Scientist: The target is ribosome maturation factor RimM from Balneolales: MIKKTPPGLSELGKVVKAQGTRGGLLIEVFNPASVNELPELVYIRYPDKQWVPYRLSDVREHKSRSRNLFFVILEGISSRTEAESLRDLTLMTDQPVSAIEDEESSVAGYNVLRSDGSHIGVVSDILETPAYDILVIQAGEKQVLIPWVDQYVTDCDHTEEQVMTKNTLDLESLA

The starting design is an 81-residue minibinder: MSISKKYKIGNMTIPVLKIPDYTLYIVKIKDKDYQVFIVITLDPDGELEAYLYDDDDKLSKKEKKKFADIAEEVVKEVINQ

The two are predicted to dock like this:
């Protein structure tokens, strides 16, 4: 069978099975950019139909040793029978397929300065969480984690490759 | 701005930095030749969850599980205070 991806859509993953009685689904996510943050809208192609959009709600990660599995609810799918009909169907997204490349072009390597202009260190990595991005700063032999929030980060200058911070002393002293 | 509190997990005393204007906690744990940062904050369901950072992925699967178990206990202590 020849499968053509519609313009502007990328493969997200697949439906593994129905889960529960309210139309819940166990899905597997293949796209590494989507593992940390699922798109708000997914598309499912039925075998003899066009792509049908669904809004995701109630997302929970399901632990697995080898697969990126999530429990999700699709708005409009409210029964186990409806959910089971989606088994093995492909999920698509209109999000870019390669957020890894975007992450590599971020603030890595930027100098990190305190409010008085003194140097803390250099951004070596970003720890992404669902609620906040956390700057990982290499400061000599130590690492400092600075949440990217207004309490701590006052400016990010991409021209000078600098991140300006404030209120960081307790973060720097964490033992 | 931030508040440091120590939690006893088994035979360890673990300092936790609480950032009260945000639902956000930062924890550093040292074991042998390794150190691990743990960030505790809200997951999409609104429950506290732990996110481990180990530089350059130096930890084995056993070590990751050990630190994940410690992180789970820290989350429980943070919730119960």
């Amino acid at each position: 069978m020849i499968k053509k991806t519609p313009p502007g859509l990328s493969e997200l993953g697949k439906v593994v099975k129905a889960q529960g009685t309210r139309g819940g689904l166990l899905i597997e996510v293949f796209n590494p950019a989507s593992v940390n943050e699922l798109p708000e809208l997914v598309y499912i192609r039925y075998p003899d139909k066009q792509w049908v959009p669904y809004r995701l709600s109630d997302v929970r990660e399901h632990k697995s040793r080898s697969r990126n599995l999530f429990f999700v609810i699709l708005e409009g799918i409210s029964s186990r029978t409806e959910a089971e009909s989606l088994r093995d169907l492909t999920l698509m997204t209109d999000q870019p397929v390669s957020a890894i490349e975007d992450e590599e072009s971020s603030v890595a390597g930027y100098n990190v300065l305190r409010s008085d202009g003194s140097h803390i260190g250099v951004v070596s990595d970003i720890l992404e969480t669902p609620a906040y991005d956390i700057l990982v700063i290499q400061a000599g032999e130590k690492q400092v984690l600075i949440p990217w929030v207004d309490q701590y980060v006052t400016d990010c200058d991409h021209t000078e490759e600098q991140v300006m911070t404030k209120n960081t002393l307790d973060l720097e002293s964490l033992a | 701005m931030s508040i440091s509190k120590k939690y006893k997990i088994g035979n360890m005393t673990i300092p936790v930095l609480k950032i009260p204007d945000y639902t956000l906690y930062i924890v550093k744990i040292k074991d042998k030749d390794y150190q691990v940062f743990i960030v505790i904050t809200l997951d999409p369901d609104g429950e506290l969850e732990a996110y481990l950072y180990d530089d350059d992925d130096k930890l084995s699967k056993k070590e990751k599980k050990k630190f994940a178990d410690i992180a789970e206990e820290v989350v429980k202590e943070v919730i119960n205070q």

Where does it sit?

Colleague: The structures and binding effects here are all computed, not measured. The binder's strands cover a hydrophobic patch of RimM that includes Leu127, Ile134, Leu145, Pro147, Leu171 and Leu174. Binder loops reach the target's Tyr132 and Tyr152, and hydrogen bonds go to its Asp125, Gln143, Gln151 and Asp170.

Scientist: What does Ile19Ala in the binder do to affinity?

Colleague: It is predicted to lower it sharply. Ile19 sits in a loop against target Tyr152, and the mutant cannot be placed reliably on RimM. Alanine is probably too short to cover that ring. Ile19 stays.

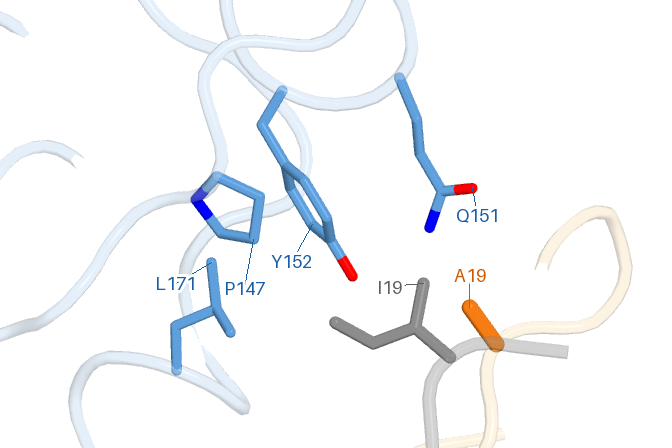
Ile19Ala laid onto the earlier pose near target Pro147, Gln151, Tyr152 and Leu171, with the old side chain gray, the new orange and target residues blue. Only one of the repeated predictions is pictured each time, with dashes for its possible hydrogen bonds; the text counts only contacts that most of the models share.

Scientist: How should Val27Leu compare with the start?

Colleague: Binding is likely improved, so this becomes the working design. Either side chain, on the third strand, only grazes target Leu174. Binder Tyr22 gains a backbone hydrogen bond to target Tyr132, but the local contacts don't explain the result.

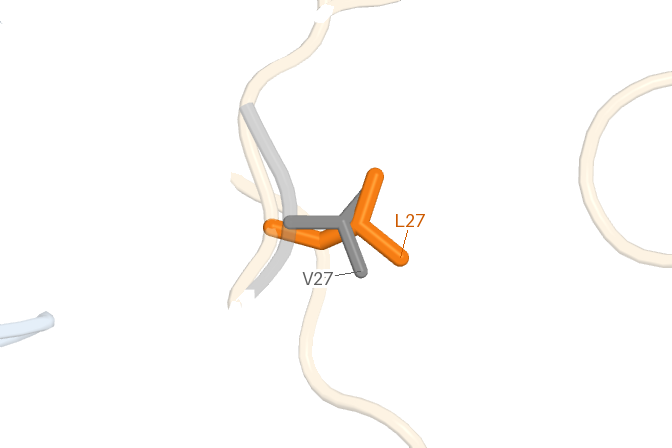
Val27Leu, with no target residue close enough to draw.

Scientist: Would Met1Leu + Ser2Tyr + Ile26Tyr + Val39Ile be a stronger or weaker candidate?

Colleague: Far weaker, by prediction, with no dependable binding position, so it is dropped. Binder Met1 and Ser2 normally hydrogen-bond to target Gln151 and Asp170. On the strands, Ile26 meets target Pro147 and Leu174, and Val39 meets target Leu127 and Ile134. Larger side chains may crowd that patch, though no single substitution can be blamed.

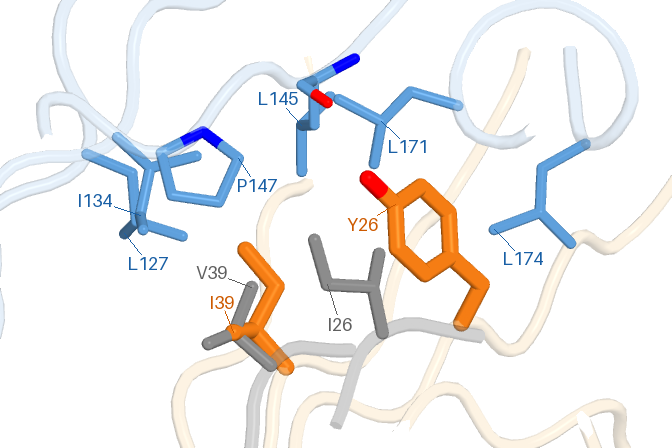
Ile26Tyr and Val39Ile laid onto the earlier pose near target Leu127, Ile134, Pro147 and Leu174.

Scientist: Is Pro15Arg + Asp55Pro a stronger binder than the working design, or a weaker one?

Colleague: A stronger one is predicted, and both substitutions are kept. On the second strand, Pro15 hardly reaches target Leu174, whereas arginine lies against it and hydrogen-bonds to the backbone of target Ser173 and Leu174. Pro55 gives up a loop hydrogen bond to target Gln143, and bonds to target Gln151 and Tyr132 disappear elsewhere. Arginine's reach may outweigh those losses, but its effect isn't isolated.

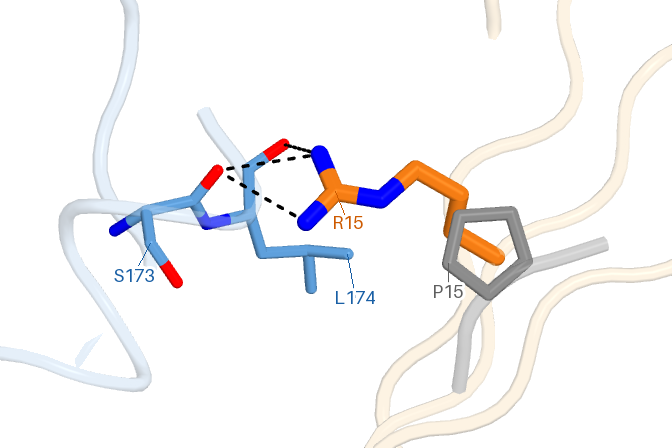
Pro15Arg beside target Ser173 and Leu174, with the old binder laid onto the new pose.

Scientist: What does Tyr22Ile + Leu27Val do to affinity?

Colleague: Nothing meaningful; predicted affinity holds steady, and neither is kept. Loop residue 22 stays against target Tyr132, adding a backbone hydrogen bond, and trades target Val149 and Gln151 for Pro147. Binder position 27 makes no lasting contact either way.

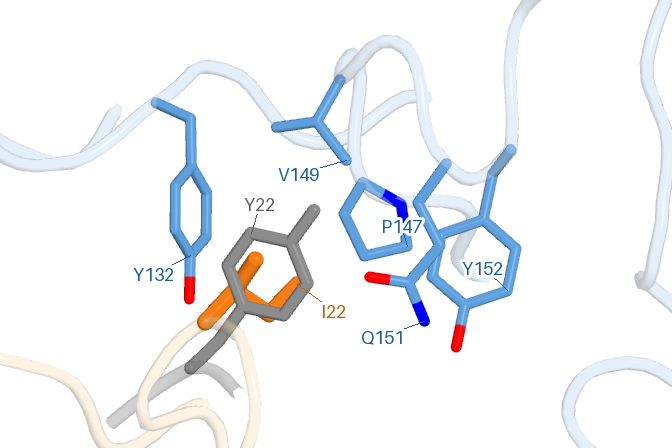
Tyr22Ile near target Tyr132, Pro147, Val149 and Gln151, with the old binder laid onto the new pose.

Scientist: What is expected of Leu17Val + Pro44Ile?

Colleague: Binding is likely comparable, so the working design stands. On the second strand, Val17 keeps target Leu171 and exchanges Asp170 for Leu174. Loop residue 44 leaves target Pro130 for Gln19, Leu26, His62 and Phe71. That new hydrophobic contact brings no net benefit in this pairing.

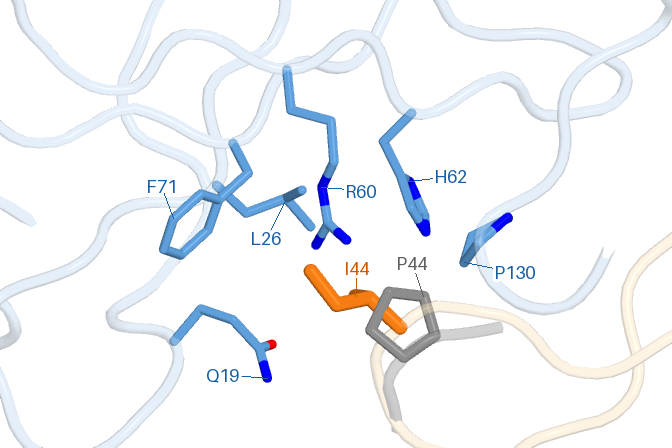
Pro44Ile near target Gln19, Leu26, His62, Phe71 and Pro130, with the old binder laid onto the new pose.

Scientist: Would Tyr22Ile + Thr23Asn + Pro44Glu + Ala68Lys make a stronger or weaker candidate?

Colleague: Stronger, the prediction suggests, and all four carry forward. Glu44 replaces contact with target Pro130 by a hydrogen bond to target Gln19, whose amide suits a carboxylate. Ile22 keeps target Tyr132, Asn23 only brushes it as threonine does, and helix position 68 still has no stable contact. Binder Ile19 also gains target Pro147, while binder Pro20 and Lys28 gain hydrogen bonds to target Gln151 and Leu174. The credit belongs to the group.

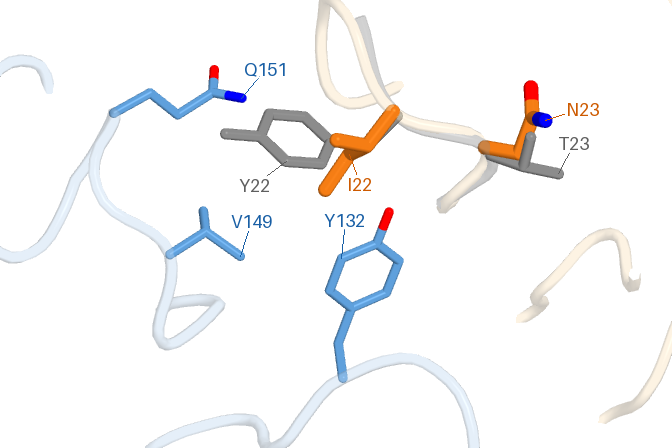
Tyr22Ile and Thr23Asn near target Tyr132, Val149 and Gln151, with the old binder laid onto the new pose.

Scientist: Which describes Leu17Glu + Tyr53Asp, a stronger binder or a weaker one?

Colleague: A weaker one, as modelled, so it is set aside. Leu17 rests against target Asp170 and Leu171, while Tyr53, on the fifth strand, hydrogen-bonds to target Asp125 and covers its neighbors Leu127 and Val136. The mutant loses that bond and puts a negative charge beside each target aspartate, so repulsion is a plausible cause.

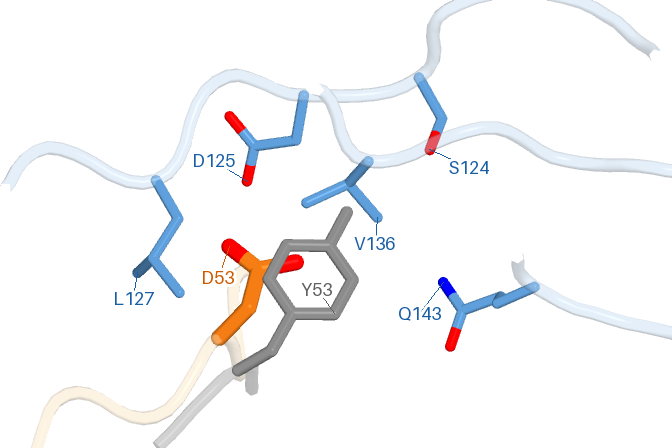
Tyr53Asp near target Asp125, Leu127 and Val136.

Scientist: How does Glu47Gln affect affinity?

Colleague: Predicted affinity hardly moves, and Glu47 stays. This fifth-strand residue only skims target Arg80, and glutamine finds no regular partner, so the charge seems to contribute little.

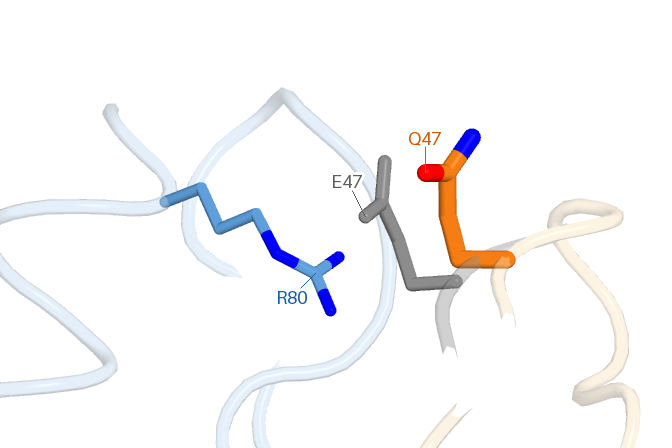
Glu47Gln near target Arg80.

Scientist: What is the outlook for Asn23Met + Phe37Tyr + Glu44Thr + Asp45Asn?

Colleague: Binding is expected to be impaired, and none is kept. Loop residue 45 loses its salt bridge to target Arg80 and its hydrogen bond to the backbone of target Gly20. Thr44 gives up target Gln19 for Pro130. Tyr37, on the fourth strand, adds a bond to the backbone of target Gln143 but loses Leu174, and binder residue 23 remains peripheral. Neutralizing the acidic loop is a reasonable suspect, though unproven.

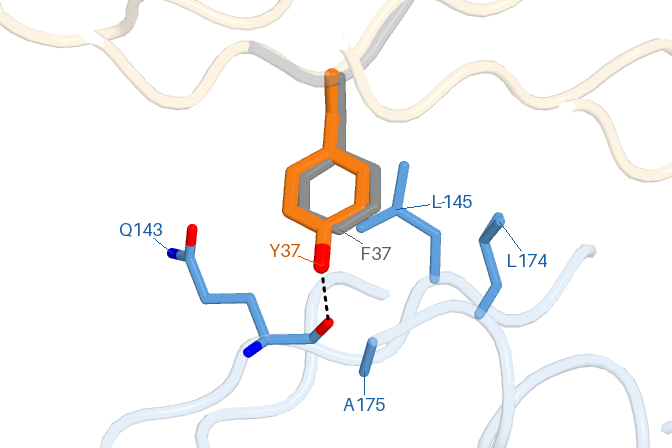
Phe37Tyr near target Gln143, Leu145, Leu174 and Ala175.

Scientist: Would Arg15Lys be a stronger or weaker candidate?

Colleague: Neither; it is modelled as equivalent, and arginine stays. Lysine loses the bond to target Ser173 but still lies along target Leu174, suggesting that this hydrogen bond is dispensable.

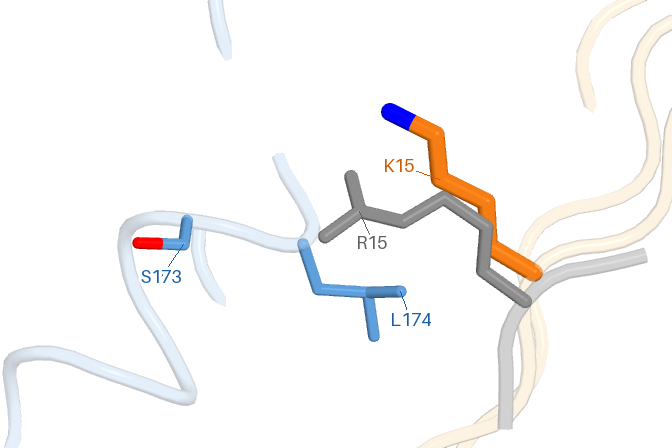
Arg15Lys beside target Ser173 and Leu174.

Scientist: Does Glu49Leu give a stronger or weaker binder?

Colleague: Neither; it is predicted to bind equivalently and isn't adopted. The fifth strand loses its salt bridge to target Arg87, and leucine makes no persistent contact. Binder Asp45 also loses its bond to target Gly20. Such polar pairs may add little where water competes for them.

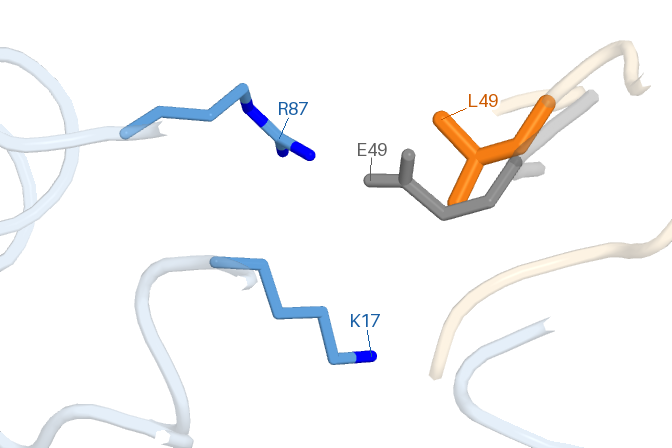
Glu49Leu near target Lys17 and Arg87.

Scientist: What does Arg15His + Ile19Thr + Ile22Val + Tyr53Phe do to affinity?

Colleague: It lowers predicted affinity greatly, so the working design stands. His15 loses the bond to target Ser173, and Thr19 keeps target Tyr152 but loses Pro147. Val22 still meets target Tyr132. Phe53, lacking the hydroxyl, cannot hydrogen-bond to target Asp125 and also leaves Leu127. A cost from shrinking Ile19 would fit the alanine mutant, but these effects can't be separated.

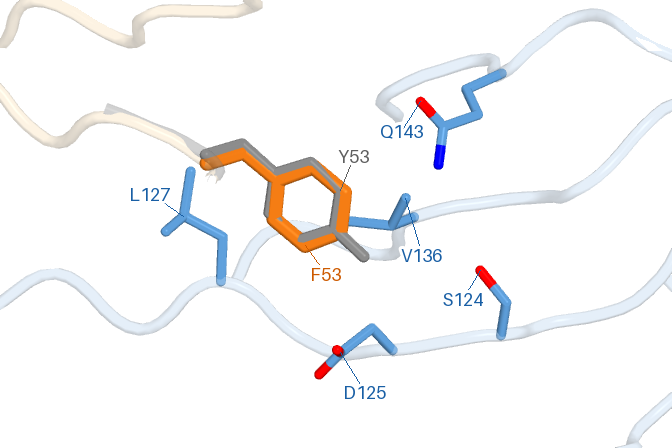
Tyr53Phe near target Asp125, Leu127 and Val136.

Scientist: How should Tyr53Trp compare with the working design?

Colleague: Likely comparable, so tyrosine remains. Tryptophan's ring NH can donate a hydrogen bond, and the link to target Asp125 survives. It keeps target Val136 and trades Leu127 for Gln143, while binder Tyr51 picks up that leucine. Either aromatic donor appears to serve.

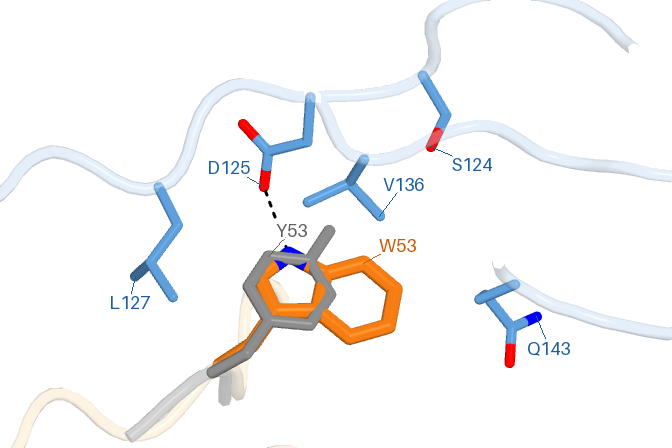
Tyr53Trp near target Asp125, Leu127, Val136 and Gln143.

Scientist: Would Ile26Ser + Glu44Asp be a stronger or weaker candidate?

Colleague: Much weaker, according to the prediction, and it is discarded. Ile26 nestles among target Leu145, Pro147 and Leu174, whereas small, polar serine just brushes Leu174. The shorter Asp44 loses the hydrogen bond to target Gln19. Uncovering the hydrophobic patch probably hurts, though both substitutions may contribute.

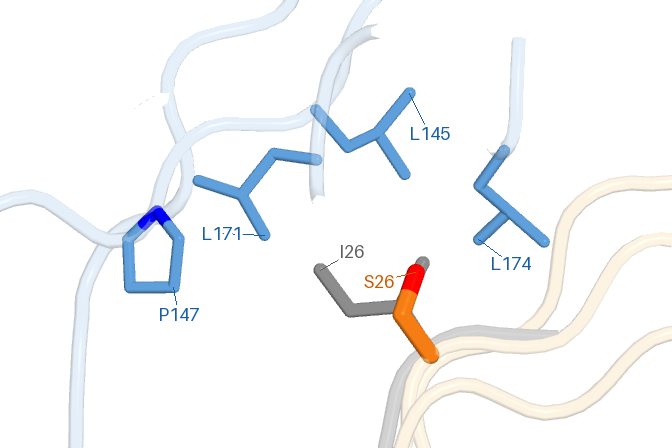
Ile26Ser near target Leu145, Pro147, Leu171 and Leu174.

Scientist: Which design comes out best overall?

Colleague: The one carrying Pro15Arg + Tyr22Ile + Thr23Asn + Val27Leu + Pro44Glu + Asp55Pro + Ala68Lys. It is predicted to bind far better than the start, with a confidently modelled interface. Its sequence is: MSISKKYKIGNMTIRVLKIPDINLYILKIKDKDYQVFIVITLDEDGELEAYLYDPDDKLSKKEKKKFKDIAEEVVKEVINQ

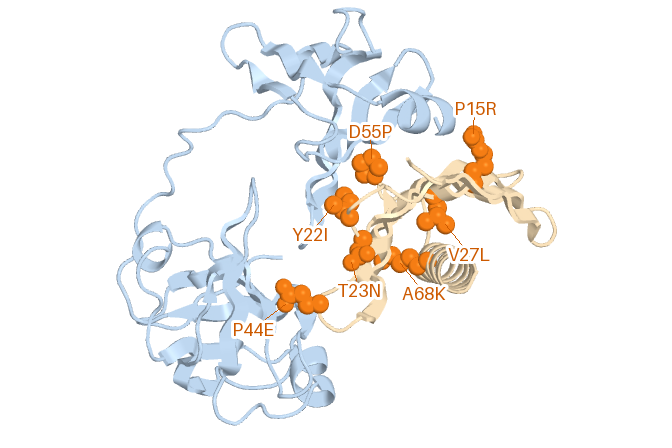
The final complex, with the target pale blue, the binder pale orange and side chains that differ from the start as orange spheres.

Scientist: So what does this target want from a binder?

Colleague: The predictions favor a hydrophobic center, with binder Ile19 against target Pro147 and Tyr152, Ile26 among target Leu145, Pro147 and Leu174, and an aliphatic residue 17 by target Leu171. Of these, only position 19 is tested alone.

Around that center, they favor arginine or lysine at binder position 15 along target Leu174, an aromatic hydrogen-bond donor at 53 facing target Asp125, and binder Glu44 and Asp45 reaching target Gln19 and Arg80. The charges at binder positions 47 and 49 each look optional.

They disfavor shrinking Ile19 and, judging from combined substitutions, putting serine or tyrosine at binder position 26, neutralizing the acidic loop, or placing acids beside target Asp125 and Asp170.